The target was a Flavobacteriaceae transcription elongation factor, possibly a single domain of it: MTTKKLLLQACKDNVEKRITDYRNEMALLAEAIENNDKESEDGDGGNGKLLNDIEKNAGYLNEALKTRDFLAQINPNSTHTTAALGSIVKTETIVFYLSTSVGQIEIENEIYYAISLQSPIGMLLKGKSKTDSFTFNDKKYTVVDIL

The starting binder was a nanobody: QVQLQESGGGLVQAGGSLRLSCAASGGTSRINIMAWFRQAPGKAREFAAGIDVPLGSTDYEDSVKGRFTISRDNAKNTMYLQMNSLKPEDTAVYYCAALKTNPPLGTLREFQVDYWGKGTQVTVSS

The predicted pose of the binder on its target:
């Protein structure tokens, strides 16, 4: 399996785990509401906070589902000479994978950082080629290879 | 845009305690992670502690584990860092950080941060 296929799969696995975690948290909150309703004579039992937490988690879940659909559209077989969606951008210090902001991924003792093109550093990377450089947070990055 | 306001820094003797606060305002519904980074003199800004906002899980840099406790008040959109058993090595500017994304806490790097606070100085004298 190619490095790009492994990187894309790692991003997908991360997002699926997030989806599962949010669903489980919402299920626990819903169970807590049901138990409060059964045991509280006054009715409310603090459910206002629990309902608010369910709504917040539903928002996070919705964003994770959109990220899953986005990742499904990335072609791991493409090759690149400029920094674009689905590319690997190597600098002297950090190797980026341009997909979604999953963060650190280790493949065969090599460390990659999955980032979104919409992130601050992703926007600076977009369209860069080998030998180009940019500055982010007072640090200079030079592109040494793009795949 | 999200604004982050730190408070609670100061001068303290070794072995002492401080509690930092970071109040978040503006568009905070999209924040997945809040964290504290610190920058010692002459060093890079480095992860110290982080919290997953929706799930509540936390993680810490090894040198602060057991001494620092991160927490969050959801109603006030305020994150706290309780710092106990402070050492001179903890002297740094502490920055509140917020991420719109959800990378693993234990490997957070400064280039992943979407919003920074202005920082608050913590000085630990011997």
């Amino acid at each position: 399996m190619t490095t790009k296929k492994l990187l894309l799969q790692a991003c997908k696995d991360n997002v699926e785990k997030r989806i599962t975690d949010y669903r489980n948290e919402m299920a626990l909150l819903a169970e807590a509401i049901e138990n409060n309703d059964k045991e509280s004579e006054d009715g409310d039992g603090g459910n206002g906070k629990l309902l608010n937490d369910i709504e917040k988690n539903a928002g996070y879940l919705n964003e994770a589902l959109k990220t899953r659909d986005f990742l499904a559209q990335i072609n791991p077989n493409s090759t690149h000479t400029t920094a674009a969606l689905g590319s690997i951008v190597k600098t002297e210090t950090i190797v980026f994978y341009l997909s979604t902001s999953v963060g650190q991924i280790e493949i065969e003792n090599e460390i990659y950082y999955a980032i979104s093109l919409q992130s601050p550093i992703g926007m600076l990377l977009k369209g860069k080629s080998k030998t180009d450089s940019f500055t982010f947070n007072d640090k200079k990055y030079t592109v040494v290879d793009i795949l | 845009q999200v604004q982050l306001q730190e408070s609670g820094g100061g001068l303290v003797q070794a072995g002492g305690s401080l509690r930092l606060s970071c109040a978040a305002s503006g568009g905070t519904s999209r924040i997945n992670i809040m964290a504290w980074f610190r920058q010692a003199p002459g060093k890079a800004r480095e992860f110290a502690a982080g919290i997953d906002v929706p799930l509540g899980s936390t993680d810490y840099e090894d040198s602060v584990k057991g001494r620092f406790t991160i927490s969050r008040d959801n109603a006030k959109n305020t994150m706290y860092l309780q710092m106990n058993s402070l050492k001179p090595e903890d002297t740094a500017v502490y920055y509140c950080a917020a991420l719109k994304t959800n990378p693993p806490l234990g490997t957070l790097r400064e280039f992943q941060v979407d919003y920074w606070g202005k920082g608050t100085q913590v000085t630990v004298s011997s």

The site had a helical side, where target Arg18, Asp21, Tyr22, Glu25 and Tyr60 met CDR1, CDR2 and part of CDR3. The rest of the contact was CDR3's, around a hydrophobic patch of target Ile94, Phe96, Tyr113, Ile121 and Phe136. Numbering runs sequentially along each chain, not by an antibody scheme. All structures and binding outcomes here were predicted, and none was measured. Each mutant was compared with its parent, the best design up to then.

The first mutation was Pro54 to Val in CDR2, where the proline rested against target Tyr22 and Tyr60. Predicted binding was sharply reduced, and no reliable pose emerged. A β-branched residue may have suited this loop poorly.

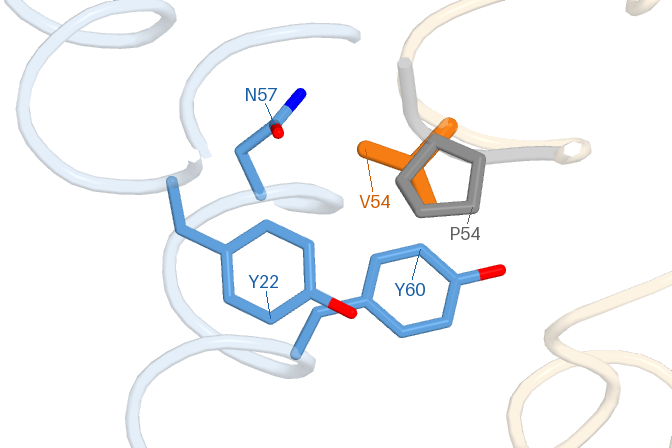
Pro54 to Val, with the old side chain gray, the new one orange, and target Tyr22, Asn57 and Tyr60 blue. Throughout, dashed lines are the polar contacts of just the one model drawn; the discussion ignores those that don't recur across predictions.

Asn32 to Ser altered a CDR1 residue that hydrogen-bonded to target Tyr22 and lay against Tyr60. Predicted binding improved, and this mutant became the parent. Serine merely grazed Tyr60, so the contacts did not explain the gain.

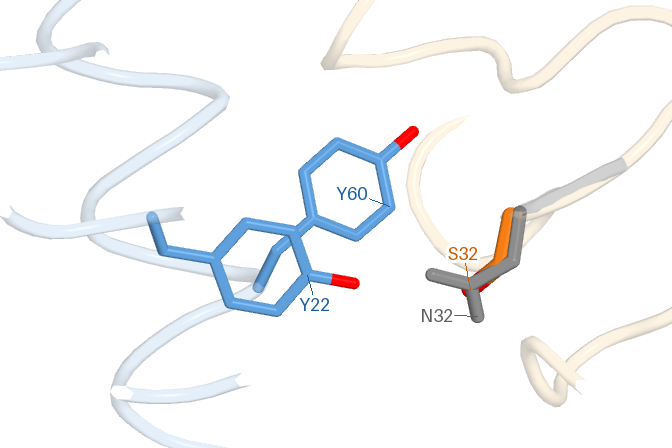
Asn32 to Ser, beside target Tyr22 and Tyr60.

Phe111 to Tyr added a hydroxyl to the CDR3 ring seated in the target's hydrophobic patch. The change was computed to be very unfavorable, leaving no trustworthy pose. Burying a polar group there was probably costly.

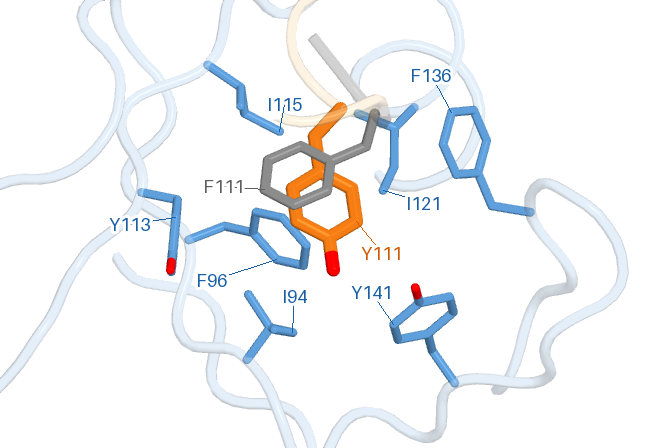
Phe111 to Tyr, among target Ile94, Phe96, Tyr113, Ile121 and Phe136.

Leu55 to Pro was paired with Phe111 to Leu. In the parent, CDR2's Leu55 touched target Asp21, Tyr22 and Glu25, while Phe111 occupied the patch. Predicted binding fell steeply, and the complex could not be modelled with confidence. Either mutation could have spoiled the packing.

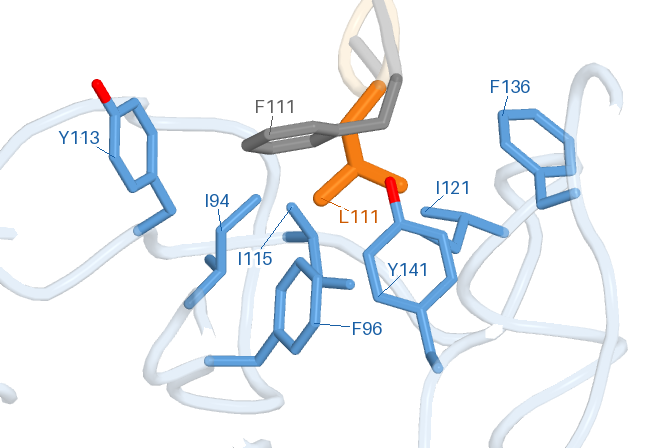
Phe111 to Leu, with target Phe96, Tyr113 and Phe136.

Pro54 to Glu came with Asp114 to Asn, changing the proline on target Tyr22 and Tyr60 and a CDR3 aspartate that brushed target Ser119 and Pro120. The pair was computed to be strongly unfavorable. No dependable pose remained, and this mutant could not separate the two effects.

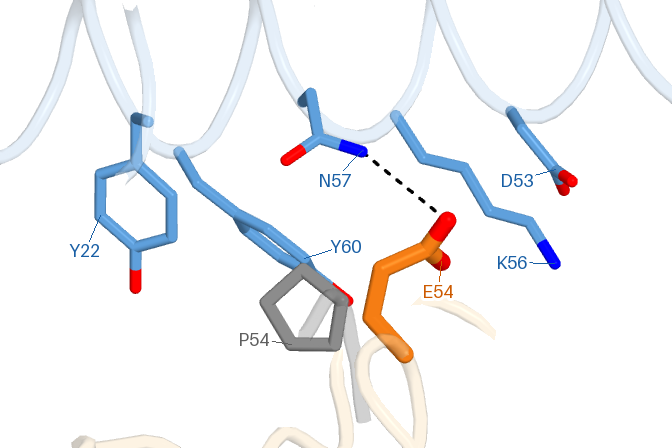
Pro54 to Glu, near target Tyr22, Lys56 and Tyr60.

Asn102 to Lys replaced a CDR3 residue that leaned on target Arg18 and hydrogen-bonded to Tyr22. Predicted binding was greatly reduced. The pose was uncertain, but a long, positive side chain beside Arg18 was a plausible cause.

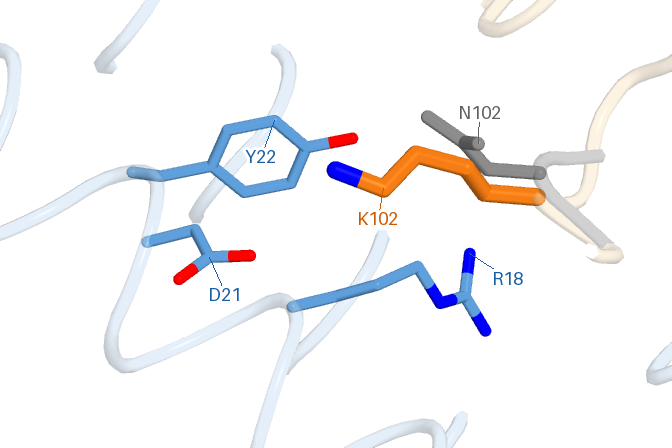
Asn102 to Lys, near target Arg18, Asp21 and Tyr22.

Leu55 to Tyr and Gln112 to Asn were made together. The leucine contacted target Asp21, Tyr22 and Glu25, and the CDR3 glutamine just reached target Gly103 and Tyr113. Predicted binding was essentially unchanged, so the parent stayed. Tyr55 kept Tyr22 and Glu25, Asn112 hydrogen-bonded to target Ser101 and Tyr113, and framework Gln39 and Arg45 bonded to target Asn137. Packing lost by binder Pro54, Asn102 and Thr107 may have offset those gains.

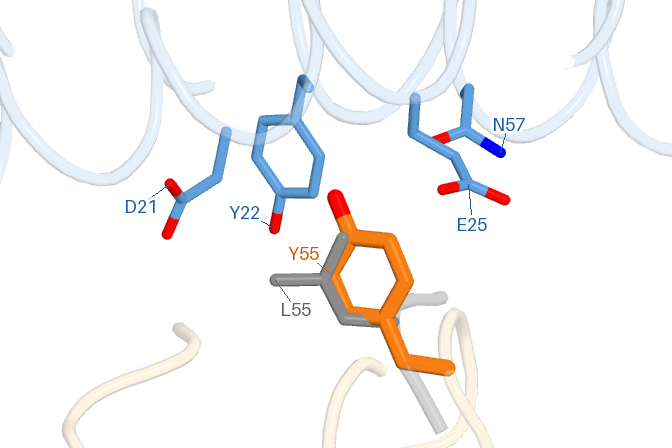
Leu55 to Tyr, beside target Asp21, Tyr22 and Glu25.

Ser57 to Gly, at a CDR2 position without a lasting target contact, accompanied Asn102 to Ala, beside target Arg18 and Tyr22. The combination was computed to be favorable, and both mutations were carried forward. Ala102 still touched Arg18 without the Tyr22 hydrogen bond, and Gly57 found no steady partner. That bond seemed dispensable, though neither mutation could be credited alone.

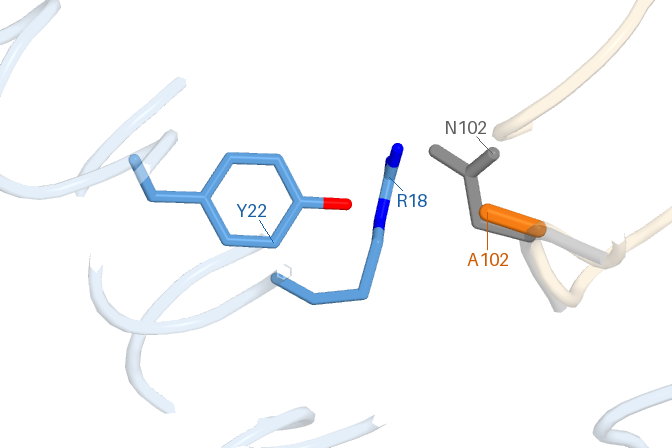
Asn102 to Ala, with target Arg18 and Tyr22.

Ser32 to His enlarged the CDR1 residue that skimmed target Tyr60. Predicted binding held level, and serine was retained. Histidine lay against Tyr60 and hydrogen-bonded to target Tyr22 and Glu63, while binder Arg30 reached target Gly59. The new bonds perhaps only repaid the cost of displacing water.

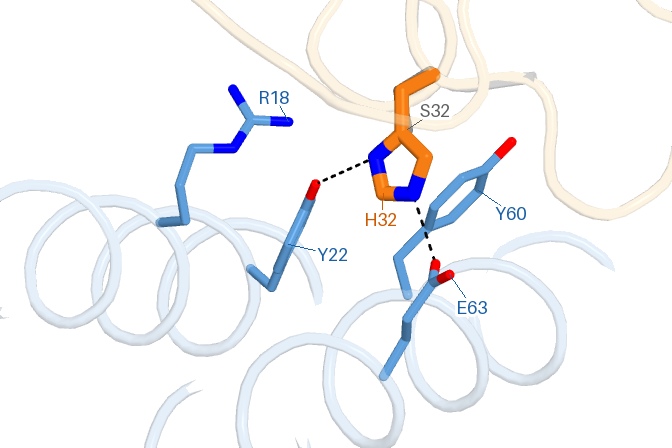
Ser32 to His, near target Tyr22, Tyr60 and Glu63.

Leu55 to Ala trimmed the side chain spanning target Asp21, Tyr22 and Glu25. This greatly reduced predicted binding. Alanine held no steady contact, and the parent's salt bridge from binder Asp52 to target Arg18 disappeared. These losses apparently outweighed new contacts elsewhere, including a salt bridge from binder Arg30 to target Glu63.

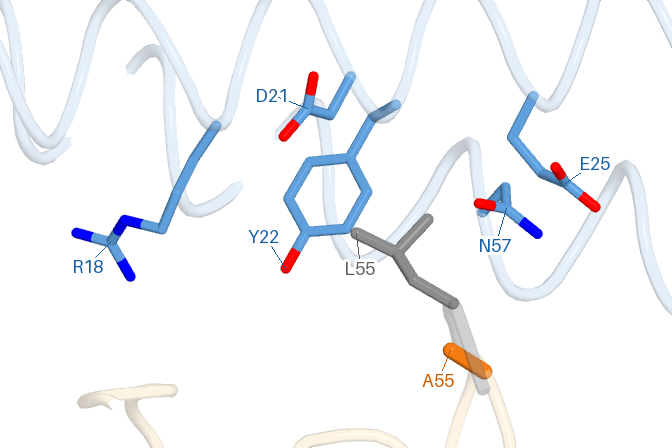
Leu55 to Ala, with target Arg18, Asp21, Tyr22 and Glu25.

Phe111 to Gly removed the ring from the hydrophobic patch altogether. The result was computed to be highly unfavorable, with no convincing pose. Glycine presumably left the patch unfilled and may also have loosened CDR3.

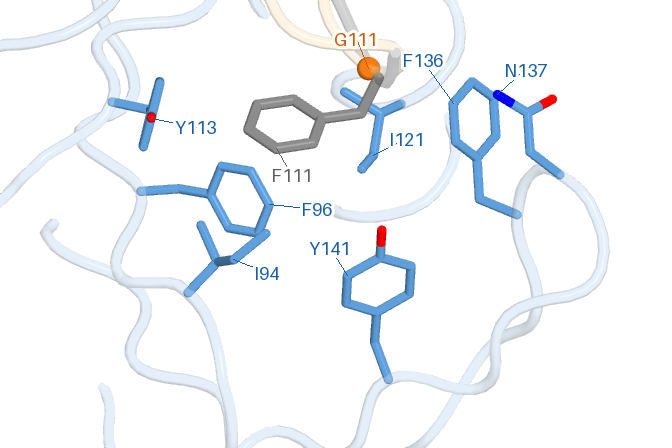
Phe111 to Gly, among target Ile94, Phe96, Tyr113, Ile121 and Phe136.

Thr107 to His changed a CDR3 residue lying against target Gln104. Predicted binding was about the same, and threonine stayed. Histidine made the same contact, suggesting some freedom in side-chain shape here.

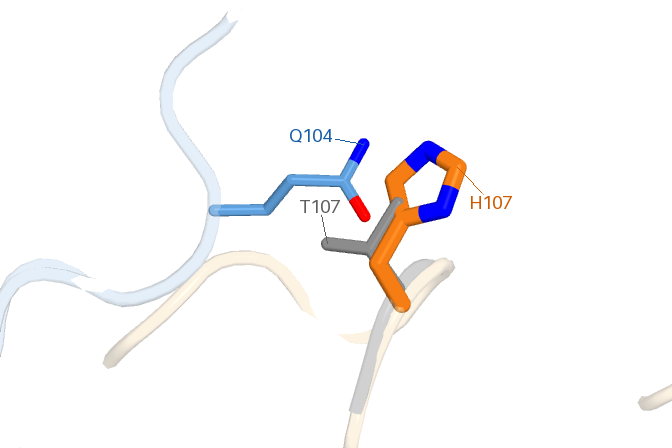
Thr107 to His, beside target Gln104.

Leu55 to Val put a shorter hydrophobe where leucine met target Asp21, Tyr22 and Glu25. Predicted binding was reduced. Valine retained only Tyr22, and binder Ala102 lost target Arg18. The penalty was milder than alanine's, consistent with a need for reach along the helix.

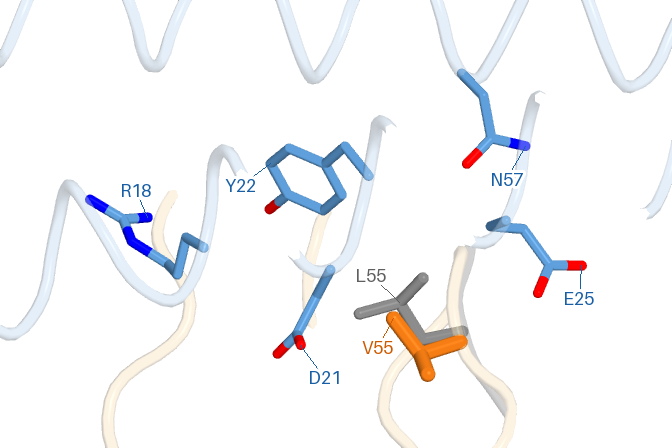
Leu55 to Val, near target Asp21, Tyr22 and Glu25.

Thr101 to Ser took a methyl group from the CDR3 residue touching the target's own Ser101. Predicted binding improved, making this the new parent. The contact persisted, and nothing in the contacts accounted for the benefit.

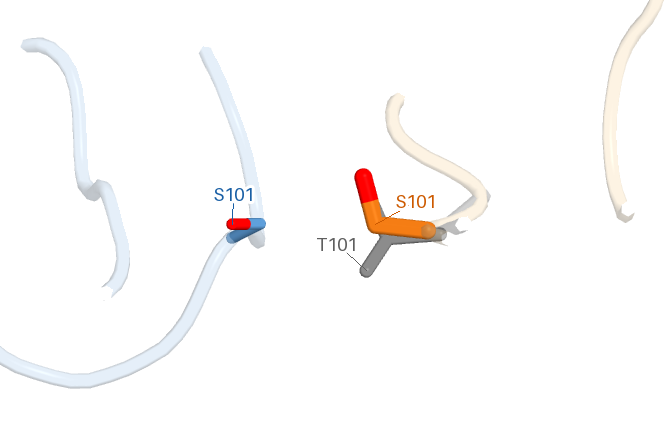
Binder Thr101 to Ser, beside target Ser101.

Pro54 to Glu was then made alone, again replacing the ring against target Tyr22 and Tyr60. It left predicted binding about unchanged and was not kept. Glutamate formed a salt bridge with target Arg18, hydrogen-bonded to Tyr22 and still touched Tyr60. Other contacts shifted both ways, and losses at binder Ile31, Leu55 and Ser101 may have cancelled the gains. This cast suspicion on Asp114 to Asn in the earlier pair, although the parent had since changed.

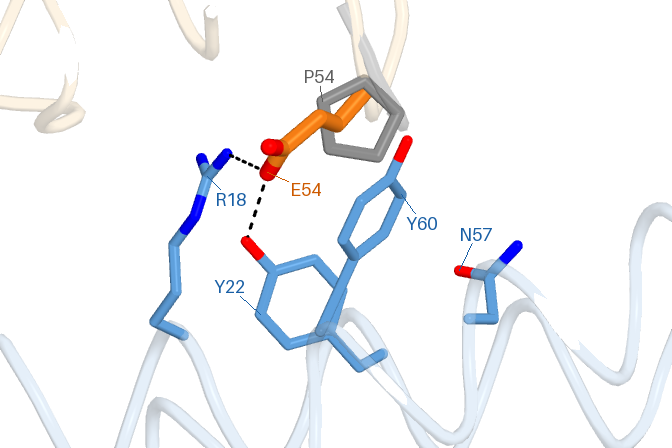
Pro54 to Glu, with target Arg18, Tyr22 and Tyr60.

Pro54 to Met offered the same target tyrosines a flexible hydrophobe. The computed effect was neutral, and proline remained. Methionine kept both tyrosines and extended to target Lys56 and Asn57, perhaps paying for that extra packing in lost flexibility.

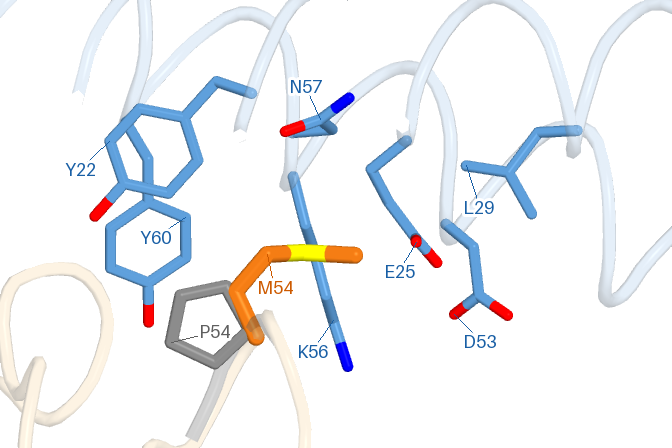
Pro54 to Met, among target Tyr22, Lys56, Asn57 and Tyr60.

Arg30 to Ser was combined with Arg109 to Lys. CDR1's Arg30 grazed target Glu63, while CDR3's Arg109 lay on target Tyr113, near the similarly charged Lys139. The pair was computed to be unfavorable. Ser30 had no stable partner, Lys109 kept Tyr113, and binder Gln112 lost its packing against that tyrosine. Either mutation might have been responsible.

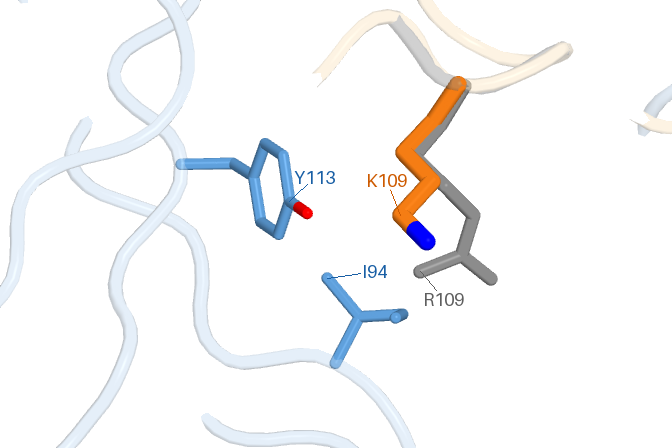
Arg109 to Lys, beside target Ile94 and Tyr113.

Pro54 to Arg brought a positive charge to the position against target Tyr22 and Tyr60. Predicted binding dropped sharply. Arginine kept both tyrosines and hydrogen-bonded to target Asn57, and further bonds appeared elsewhere. However, binder Asp52 lost its salt bridge to target Arg18, and binder Leu55 lost target Asp21 and Tyr22. Since glutamate and methionine were tolerated, charge seemed a likelier cause than bulk alone.

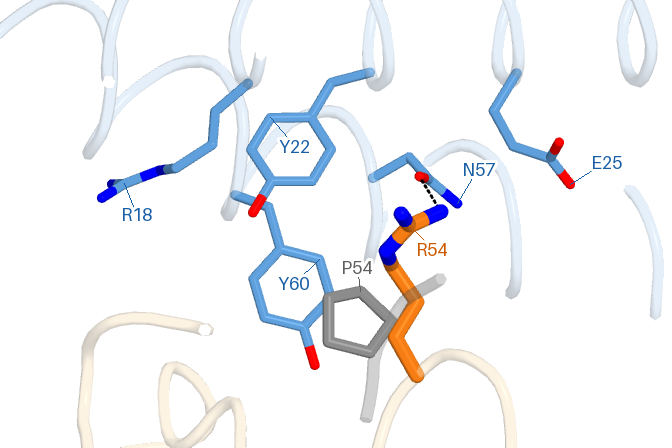
Pro54 to Arg, near target Arg18, Tyr22, Asn57 and Tyr60.

The best design carried Asn32 to Ser, Ser57 to Gly, Thr101 to Ser and Asn102 to Ala. Its predicted binding was much improved over the start, and its interface was modelled with confidence.

Its sequence was: QVQLQESGGGLVQAGGSLRLSCAASGGTSRISIMAWFRQAPGKAREFAAGIDVPLGGTDYEDSVKGRFTISRDNAKNTMYLQMNSLKPEDTAVYYCAALKSAPPLGTLREFQVDYWGKGTQVTVSS

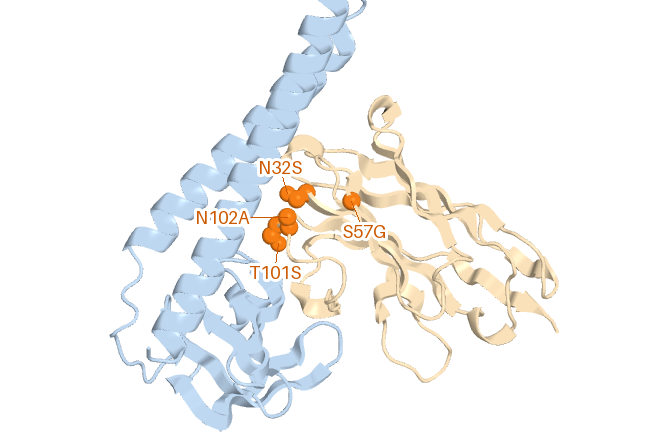
The final complex, with the target pale blue, the binder pale orange and side chains differing from the start as orange spheres.

The predictions favored two hydrophobic anchors on the binder: phenylalanine at 111 in the target's hydrophobic patch, and a side chain with leucine's reach at 55, along target Asp21, Tyr22 and Glu25. Around them, binder Asp52 paired with target Arg18, binder Pro54 and the Ile31 backbone held target Tyr60, and binder Arg109 and Gln112 covered target Tyr113. Small residues suited binder positions 101 and 102. Position 32 accepted serine or histidine, 107 threonine or histidine, and 54 proline, methionine or glutamate.

The predictions argued against adding a hydroxyl to the ring at 111 or removing that ring, shortening 55, placing valine at 54, or putting positive charge at 54 or 102, near target Arg18. Extra hydrogen bonds did not by themselves improve predicted binding, and the favored designs kept both anchors while carrying smaller side chains around them.